Biochemist: The target is thioredoxin from Bacillales, a small protein that reduces disulfide bonds through a pair of cysteines, here C29 and C32.
Target sequence: MQSIKNEETFYEFINSGDPVIVKFHADWCPDCRRMDMFIDDIMAEYNQFKWYDVNKDELPALAEKYDVMGIPSLLVFKDGEKIAHLHSANAKTPEQVTEFLGSL
The binder is a 92-residue minibinder built from helices.
Starting binder sequence: SRQARRNRRRSRRSLRVARRLLRELERLLRRLENQDDDSRVHRRKVKLAEGFVKIGEDSIEAASKHLERPEMADQTERFLKTTREDLRRMLQ

Computed backbone of the complex, before any changes:
Amino acid sequence: MQSIKNEETFYEFINSGDPVIVKFHADWCPDCRRMDMFIDDIMAEYNQFKWYDVNKDELPALAEKYDVMGIPSLLVFKDGEKIAHLHSANAKTPEQVTEFLGSL
Amino acid sequence: SRQARRNRRRSRRSLRVARRLLRELERLLRRLENQDDDSRVHRRKVKLAEGFVKIGEDSIEAASKHLERPEMADQTERFLKTTREDLRRMLQ
């Protein structure tokens, strides 16, 4: 999963024309480590999306702009706009993530 | 400072709960390991549960080294509560 390191690159990627998923995380995050144990298989299944991550401590303005309150969160973008948001409270299991992605 | 003392006290309270939850998880993991099931699906459940317990251990250790940051202890407690429910579900 490619890490986004600055806002200019973030806006370039979400405006690419491809559907994009951005995982918001932080360096110290037990729930993020839990998601990391199962997310690779899901990424492979949903490879029609371009997958990126953003460290909210490195890019706090993005987390604020898109209302990222807890981590990890998955945000879905199409044509530069956030079209879906999986909040951290609902991002605990592989089933929760695949149900979210299947509903898109 | 007074805020630092309050922060450490909050951290200690959350870690006390977290350590109790970790002991519960270890018991649930032992039950999962002891199920009479040799399937590949079961072995994957056990591997995931082992990883979740390891994350809990590491998180308690890290939060214990940073008592001034009660959000670490609080996040550790929440993680362990969620993980307990996941392990209970795996046992069903």
Where do they meet?

Structural biologist: On the target, the site combines helix residues P30, D31, R33, R34 and M37 with loop residues D27, W28, C29, D57 and I71. The binder covers it with helices 2 and 3. From helix 2, L48 and F52 rest against the target's M37, I55 against its P30 and R33, and A62 against its W28. From helix 3, M72 and Q75 cover W28, while F79 spans P30, D31 and R34. Charge pairs add to this: binder R44 with target D41, D58 with R33, and D86 with R34. All structures and binding outcomes discussed here are computed, not measured.

Biochemist: The first candidate joins I55Y+S59F+M72L+T76I. I55 touches the target's P30 and R33, and M72 its W28; S59 and T76 only graze that area. Should this combination be avoided?

Structural biologist: Yes, predicted binding drops sharply, so the starting design remains the running best. The model finds no reliable placement on the target, so there are no new contacts to read. Added bulk at 55 and 59 may be hard to fit, but the four mutations can't be separated.

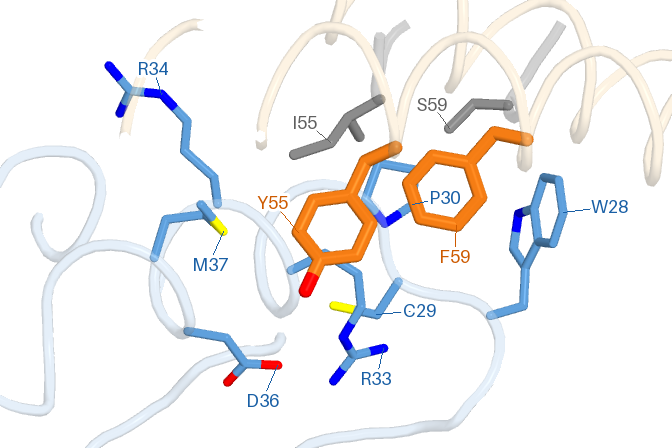
Close-up of I55Y and S59F, with old side chains gray, new ones orange and target residues including W28, P30, R33 and M37 in blue. In every panel, a dashed line is a polar contact in that particular model; the text goes by what most predictions agree on, which may be fewer bonds.

Biochemist: Now F52E+M72Y+T82V+D86L. F52 lies on the target's R34 and M37, M72 on W28 and T82 on K92, while D86 pairs with R34. For my report I need a short answer, if you would be so kind: what is the expected effect on binding?

Structural biologist: Expected to diminish binding, strongly; the running best is unchanged. E52 forms a salt bridge with the target's R34, but L48 and position 52 both lose M37. Y72 still covers W28, V82 moves to R34, and L86 touches nothing. Likely, a charged side chain at 52 can't replace the greasy surface of phenylalanine, though the other mutations may share the blame.

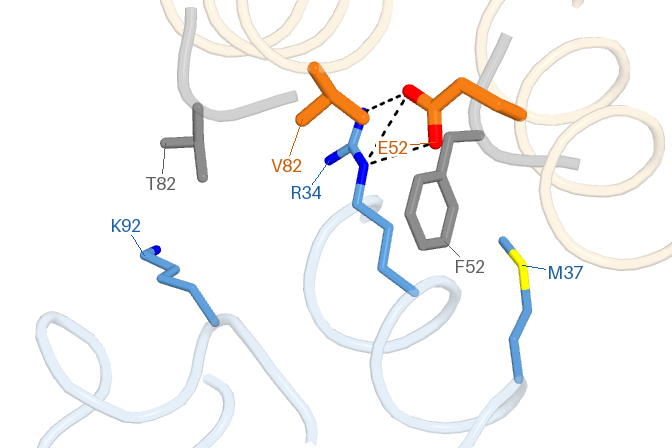
Close-up of F52E and T82V, with target residues R34, M37 and K92.

Biochemist: The next candidate is M72L+D86E. M72 sits against the target's W28, and D86 pairs with R34. Report the expected binding outcome relative to the running best.

Structural biologist: Likely impaired relative to the reference, which stays in place. L72 keeps its contact with W28. E86 gives up the salt bridge and comes only marginally near the target's T93, while binder T83 gains an H-bond to R34. The lost charge pair is one plausible reason, but this candidate alone can't say which mutation matters.

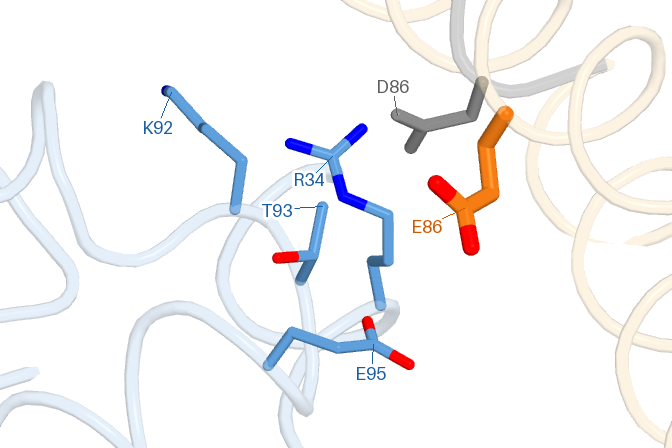
Close-up of D86E, with target residues R34, K92, T93 and E95.

Biochemist: D86E appears again, this time as H66N+D86E. H66 is in a loop and touches nothing on the target; D86 still pairs with R34. Is the pair harmful or helpful to the complex?

Structural biologist: Helpful, by prediction. Both mutations are carried forward in a new running best. The contacts don't explain the gain: N66 touches nothing, and E86 sits near the target's E95, a like charge. T83 again H-bonds to R34. Since D86E also appears in the previous, weaker candidate, its effect must depend on its company; M72L there or H66N here could tip the balance.

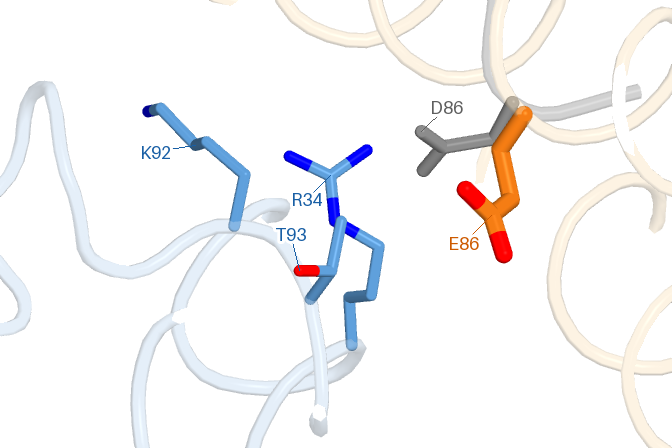
Close-up of D86E, with target residues R34, K92 and T93.

Biochemist: Next, G51W+I55R. G51 just brushes the target's M37, and I55 covers P30 and R33. Should these be avoided?

Structural biologist: Yes, a large drop in binding is predicted, and the running best holds. The model can't settle the complex, so no new contacts can be trusted. One likely problem is charge: R55 would put a positive side chain where isoleucine meets the target's R33. The large tryptophan at 51 could also contribute.

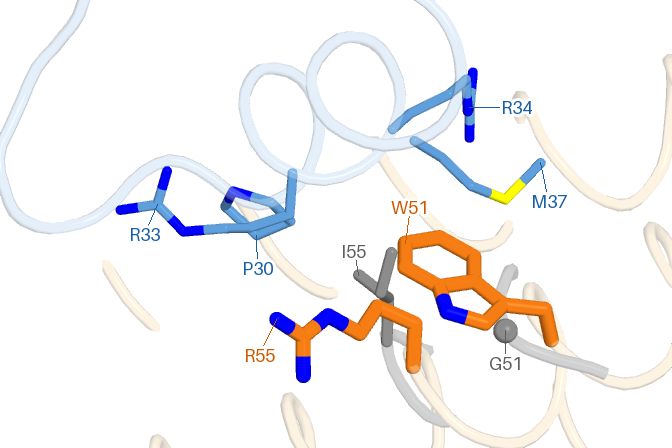
Close-up of I55R and G51W, with target residues P30, R33, R34 and M37.

Biochemist: Then F52L+F79H. F52 touches the target's R34 and M37; F79 touches P30, D31 and R34. In short, for the report, what is the expected effect on binding?

Structural biologist: Expected to diminish binding; neither mutation is kept. L52 holds both of its contacts, but H79 keeps only P30. Histidine is smaller and more polar than phenylalanine, which may explain the reduced coverage. The mutations were not tested apart, so L52 isn't cleared.

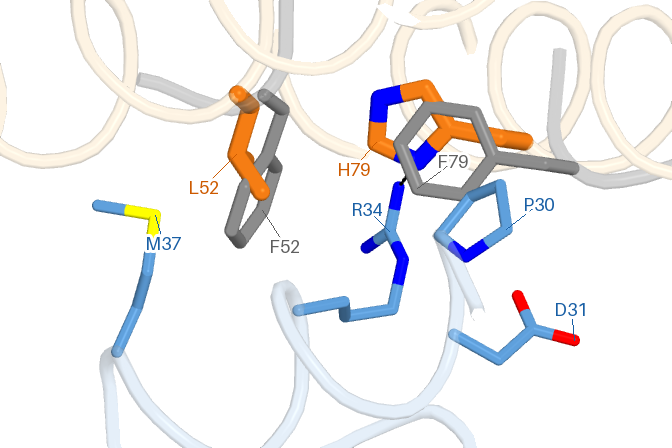
Close-up of F79H and F52L, with target residues P30, D31, R34 and M37.

Biochemist: N34G+A62Y comes next. N34, in helix 1, has no target contact, and A62 is a small side chain against W28. What is the expected outcome relative to the running best?

Structural biologist: Likely improved relative to the reference, so both mutations are carried forward. Y62 covers the target's W28 and also reaches D27. Nearby, binder R69 gains a salt bridge with D57, and E71 now touches W28. F79 gives up D31, and T82 loses R34 and K92. A large aromatic ring offers W28 much more surface than alanine does, a plausible source of the gain, though N34G came along too.

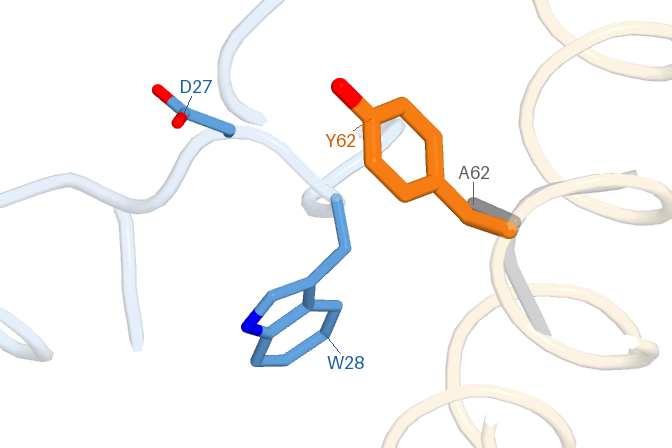
Close-up of A62Y, with the old binder laid onto the new pose and target residues D27 and W28.

Biochemist: Now Y62L+Q75H. Y62 touches the target's D27 and W28. Q75 touches W28, P30 and D31, and its side chain H-bonds to the backbone of D31. Harmful or helpful?

Structural biologist: Harmful, according to the predictions, so Y62 and Q75 stay. L62 keeps W28 but loses D27. H75 still meets W28 and P30 and H-bonds to D31. E86 loses its salt bridge with R34. Leucine has no aromatic ring and reaches less of the loop, which probably hurts, but this pair doesn't isolate it.

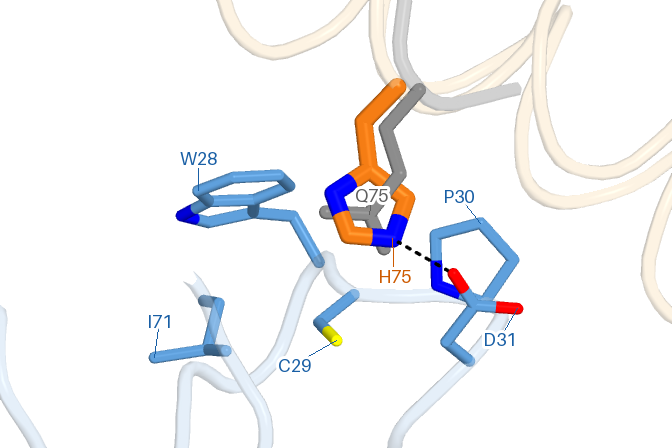
Close-up of Q75H, with target residues W28, C29, P30, D31 and I71.

Biochemist: A larger set: L48F+F52E+Y62F+E86F. L48 barely meets the target's M37, F52 covers R34 and M37, Y62 covers D27 and W28, and E86 pairs with R34. Should it be avoided?

Structural biologist: Yes, binding is predicted to fall a long way, and the running best stands. The binder shifts on the target. F48 gains M37, E52 pairs with R34, and F86 covers P30, D31 and R34. But F62 loses D27, R69 loses its salt bridge with D57, and E71 leaves W28. As before, a charged residue at 52 gives up M37, which likely costs more than the new salt bridge returns; the other three mutations cloud the picture.

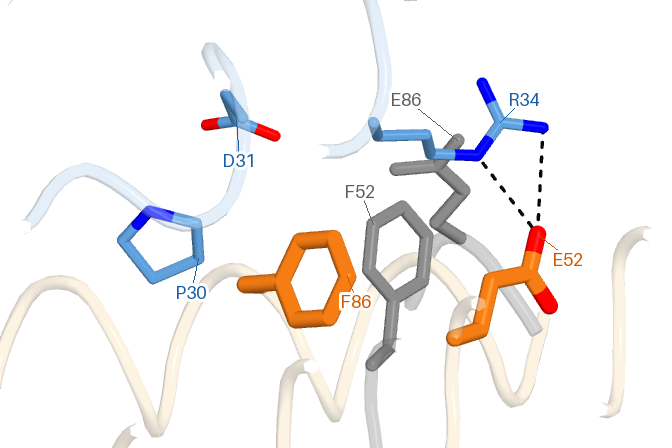
Close-up of E86F and F52E, with the old binder laid onto the new pose and target residues P30, D31 and R34.

Biochemist: What about Y62L+M72I? Y62 spans the target's D27 and W28, and M72 also lies on W28. Again a short answer, please: the expected effect on binding?

Structural biologist: Expected to diminish binding; the running best doesn't change. L62 and I72 both still touch W28, but D27 is lost. Q75 also loses P30 and its H-bond to the backbone of D31. The missing ring at 62 is again a reasonable suspect, with M72I as a possible partner.

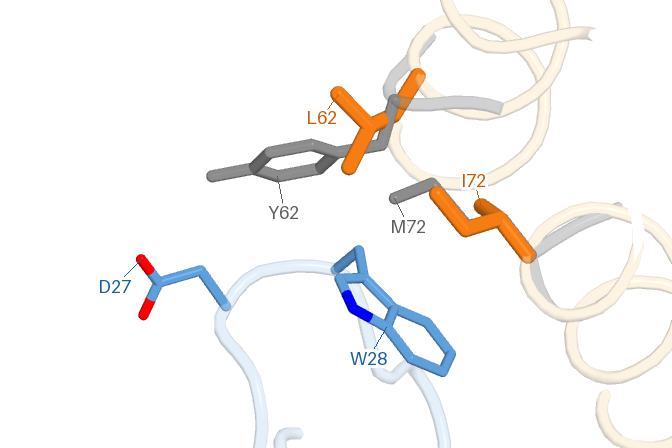
Close-up of Y62L and M72I, with target residues D27 and W28.

Biochemist: Q75H returns, now with D36P. D36 is in a loop away from the target, and Q75 has the contacts we described. How is D36P+Q75H expected to compare with the running best?

Structural biologist: Likely comparable to the reference, so it isn't adopted. P36 touches nothing. H75 keeps W28, P30 and D31 in contact and still H-bonds to D31. Both glutamine and histidine are polar and can H-bond, which fits the neutral result. It also shifts suspicion for the earlier Y62L+Q75H loss toward Y62L.

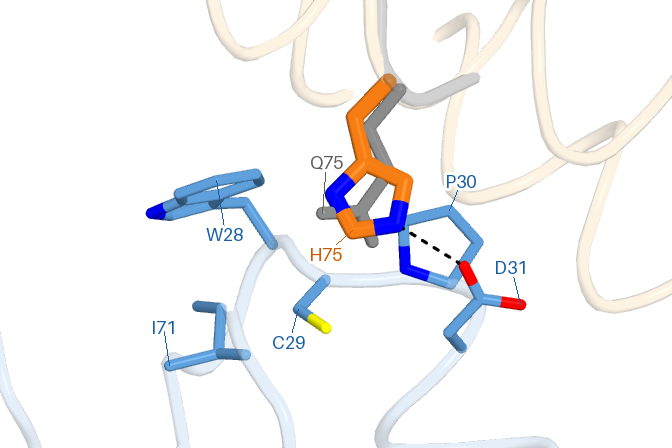
Close-up of Q75H, with target residues W28, C29, P30, D31 and I71.

Biochemist: Y62L+Q75W puts a much larger side chain at 75. The old residues are the same Y62, on D27 and W28, and Q75, on W28, P30 and D31. Is it harmful or helpful to the complex?

Structural biologist: Harmful, and the predicted loss is large; nothing is carried forward. W75 reaches W28, C29, P30 and I71 and H-bonds to D31, so its own contacts look rich. Around it, though, S59 loses P30, R69 loses D57 and E71 loses W28. Tryptophan's bulk probably disturbs its neighbors. Y62L with histidine at 75 is predicted to lose less, which points to W75 as an added burden.

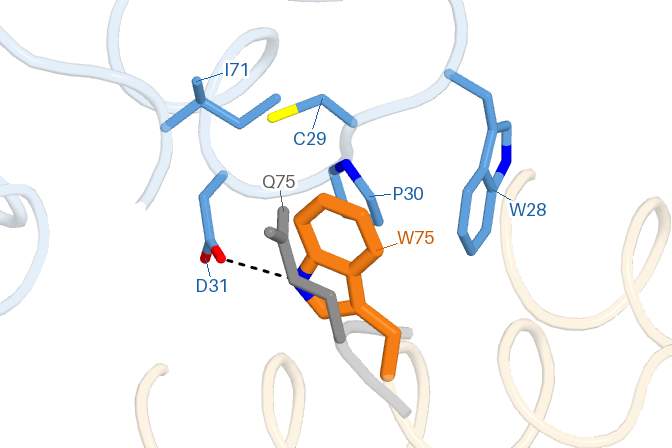
Close-up of Q75W, with target residues W28, C29, P30, D31 and I71.

Biochemist: Next is Y62L+R69P. Y62 covers the target's D27 and W28, and R69, in the loop before helix 3, forms a salt bridge with D57. Should this pair be avoided?

Structural biologist: Yes, binding is predicted to drop heavily, and the running best remains. L62 keeps only W28, and P69 touches nothing. E71 also leaves W28, and Q75 leaves P30. Proline has no charge to offer D57, which likely adds to the cost of losing the tyrosine.

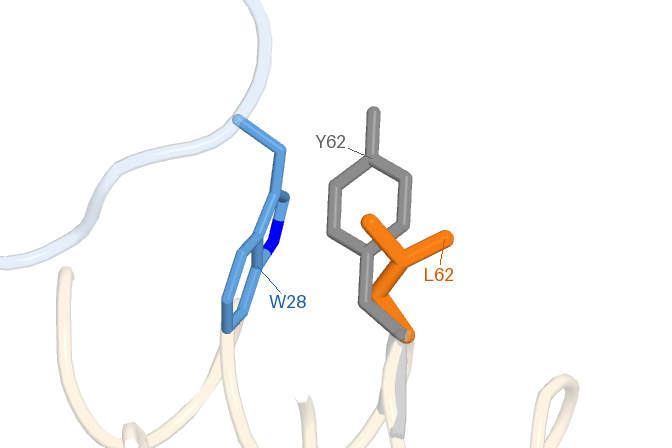
Close-up of Y62L, with the old binder laid onto the new pose and target residue W28.

Biochemist: Consider I55V+D58E+E71K+F79Y. I55 touches P30 and R33, D58 touches and pairs with R33, E71 lies on W28, and F79 covers P30 and R34. What is the expected effect on binding, in brief?

Structural biologist: Expected to diminish binding, strongly, so none of the four is kept. V55 loses P30, and K71 has no contact. E58 preserves both interactions with R33, and Y79 even adds D31. Elsewhere, Y62 loses D27 and R69 loses D57. Valine is smaller than isoleucine, which may explain the lost P30 contact, but blame can't be divided among four mutations.

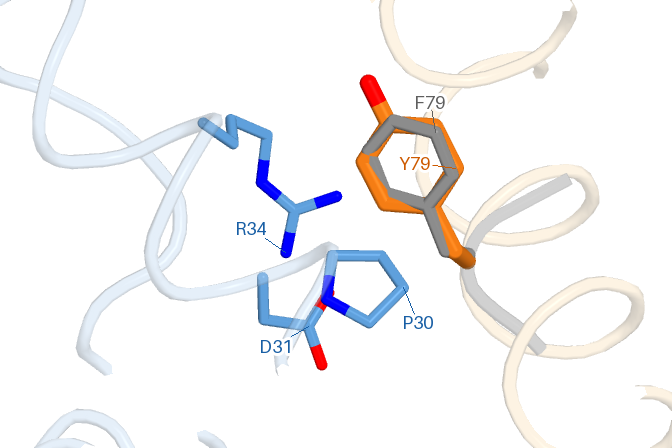
Close-up of F79Y, with target residues P30, D31 and R34.

Biochemist: F52Y+I55Q+R69K+E86S is another foursome. F52 rests on R34 and M37, I55 on P30 and R33, R69 pairs with D57, and E86 pairs with R34. What is the likely outcome against the running best?

Structural biologist: Likely impaired relative to the reference, by a wide margin; the reference stays. No dependable pose emerges, so the new side chains can't be assigned contacts. The set makes 52 and 55 more polar and removes the charge at 86, all plausible weaknesses, with no way to rank them.

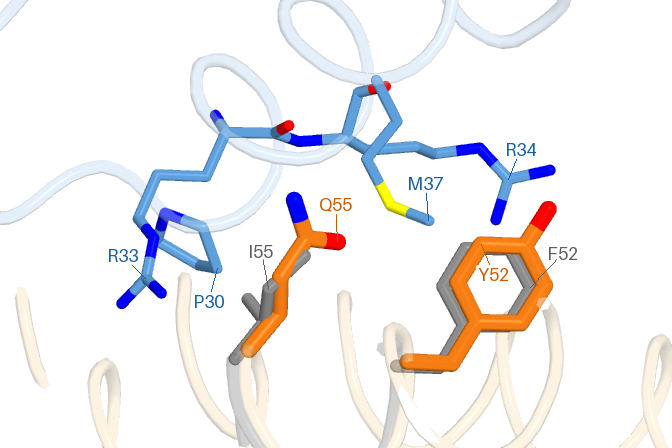
Close-up of I55Q and F52Y, with the variant laid onto the earlier design's pose and target residues P30, R33, R34 and M37.

Biochemist: M72W+Q75W places two tryptophans on helix 3. M72 touches W28; Q75 touches W28, P30 and D31 and H-bonds to the backbone of D31. Harmful or helpful?

Structural biologist: Harmful, with a large predicted loss, and the running best is kept. W72 still covers W28, while W75 touches C29 and P30 and H-bonds to D31 but leaves W28. Y62 loses D27, R69 loses D57 and E71 loses W28. Two bulky side chains probably crowd this patch, echoing the other W75 candidate.

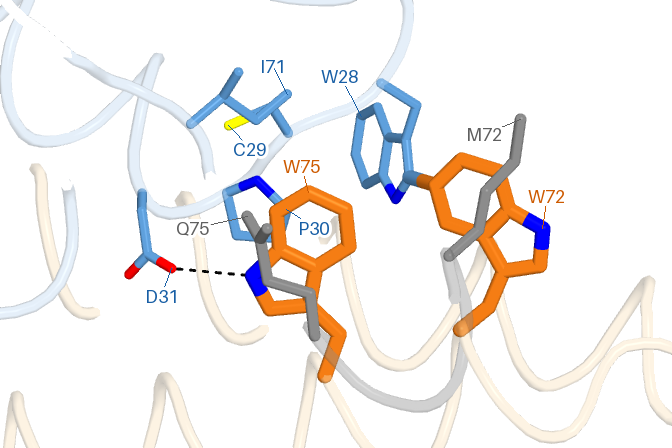
Close-up of Q75W and M72W, with target residues W28, C29, P30, D31 and I71.

Biochemist: These are conservative changes: L48I+I55M+E71D+E86D. L48 lightly meets M37, I55 covers P30 and R33, E71 lies on W28, and E86 pairs with R34. Should they be avoided?

Structural biologist: Yes, even these are predicted to cut binding severely, and the running best stands. I48 touches nothing. M55 gains R34 and M37 but loses P30. D71 and D86 only skim W28 and R34. Aspartate is shorter than glutamate and may fall short in this pose, although D86 did reach R34 in the starting design.

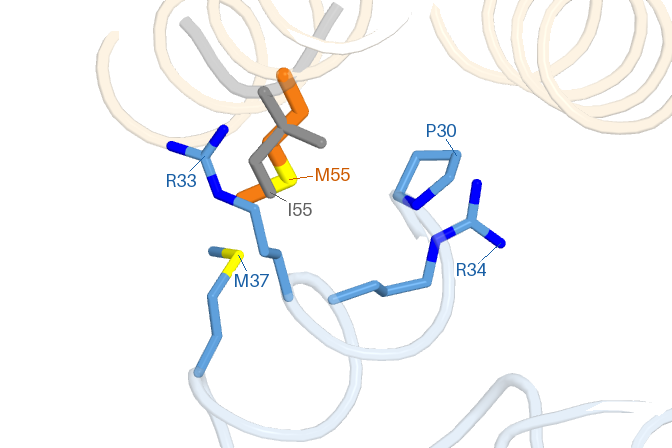
Close-up of I55M, with target residues P30, R33, R34 and M37.

Biochemist: Finally for this position, Q75H appears with three partners: D36P+D58N+Q75H+R89Q. D36 and R89 have no target contact, D58 touches and pairs with R33, and Q75 has its usual contacts. What effect on binding should I report?

Structural biologist: Expected to enhance binding, so all four mutations are carried forward. N58 loses its contact with R33, while H75 keeps W28, P30, D31 and the H-bond to D31. I55 now also reaches R34 and M37, though F52 leaves M37. D36P+Q75H alone is predicted to be neutral, so the gain seems to need D58N, R89Q or both. The contacts don't clearly say why.

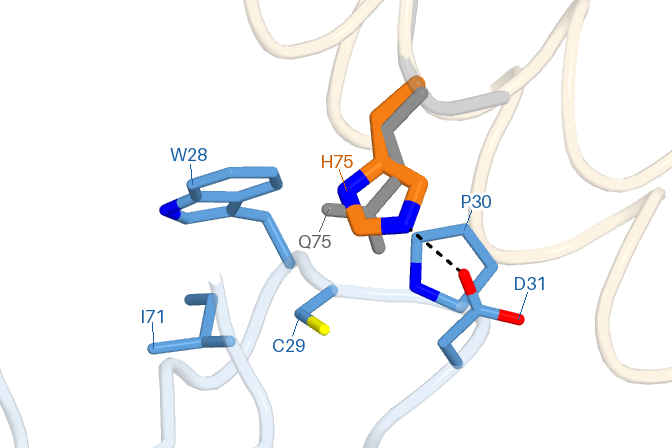
Close-up of Q75H, with target residues W28, C29, P30, D31 and I71.

Biochemist: So which design finishes on top?

Structural biologist: This last one. It carries H66N, D86E, N34G, A62Y, D36P, D58N, Q75H and R89Q, and it is predicted to bind far better than the starting design.
Final binder sequence: SRQARRNRRRSRRSLRVARRLLRELERLLRRLEGQPDDSRVHRRKVKLAEGFVKIGENSIEYASKNLERPEMADHTERFLKTTREELRQMLQ

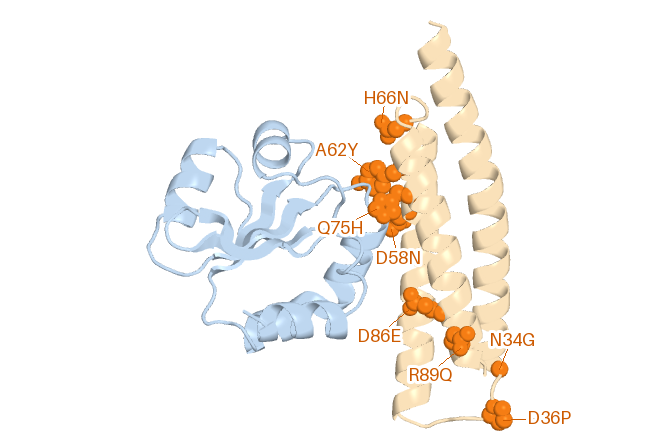
The whole final complex, target pale blue and binder pale orange, with side chains that differ from the start shown as orange spheres.

Biochemist: What does this target want from a binder?

Structural biologist: The predictions favor a greasy core on helix 2. I55 is central, touching P30, R33, R34 and M37; tyrosine, arginine, valine, glutamine and methionine there all occur in much weaker candidates. F52 suits R34 and M37, and glutamate is a poor trade for it both times. L48 supports M37.

Around the target's W28, the predictions favor a tyrosine at 62 and methionine at 72. Leucine at 62 appears in four candidates, all predicted weaker, though always with a partner. At 75, a polar glutamine or histidine works, while tryptophan is best avoided. F79 is worth keeping over P30 and R34.

Charge matters at the edges. R69 facing D57 and an acid at 86 facing R34 look useful, and E71 is best left alone, though those positions were never tested singly. The D58 salt bridge with R33 seems dispensable, at least in the final combination.

The broader lesson is to judge the whole interface: a new side chain can gain contacts of its own while its neighbors lose theirs.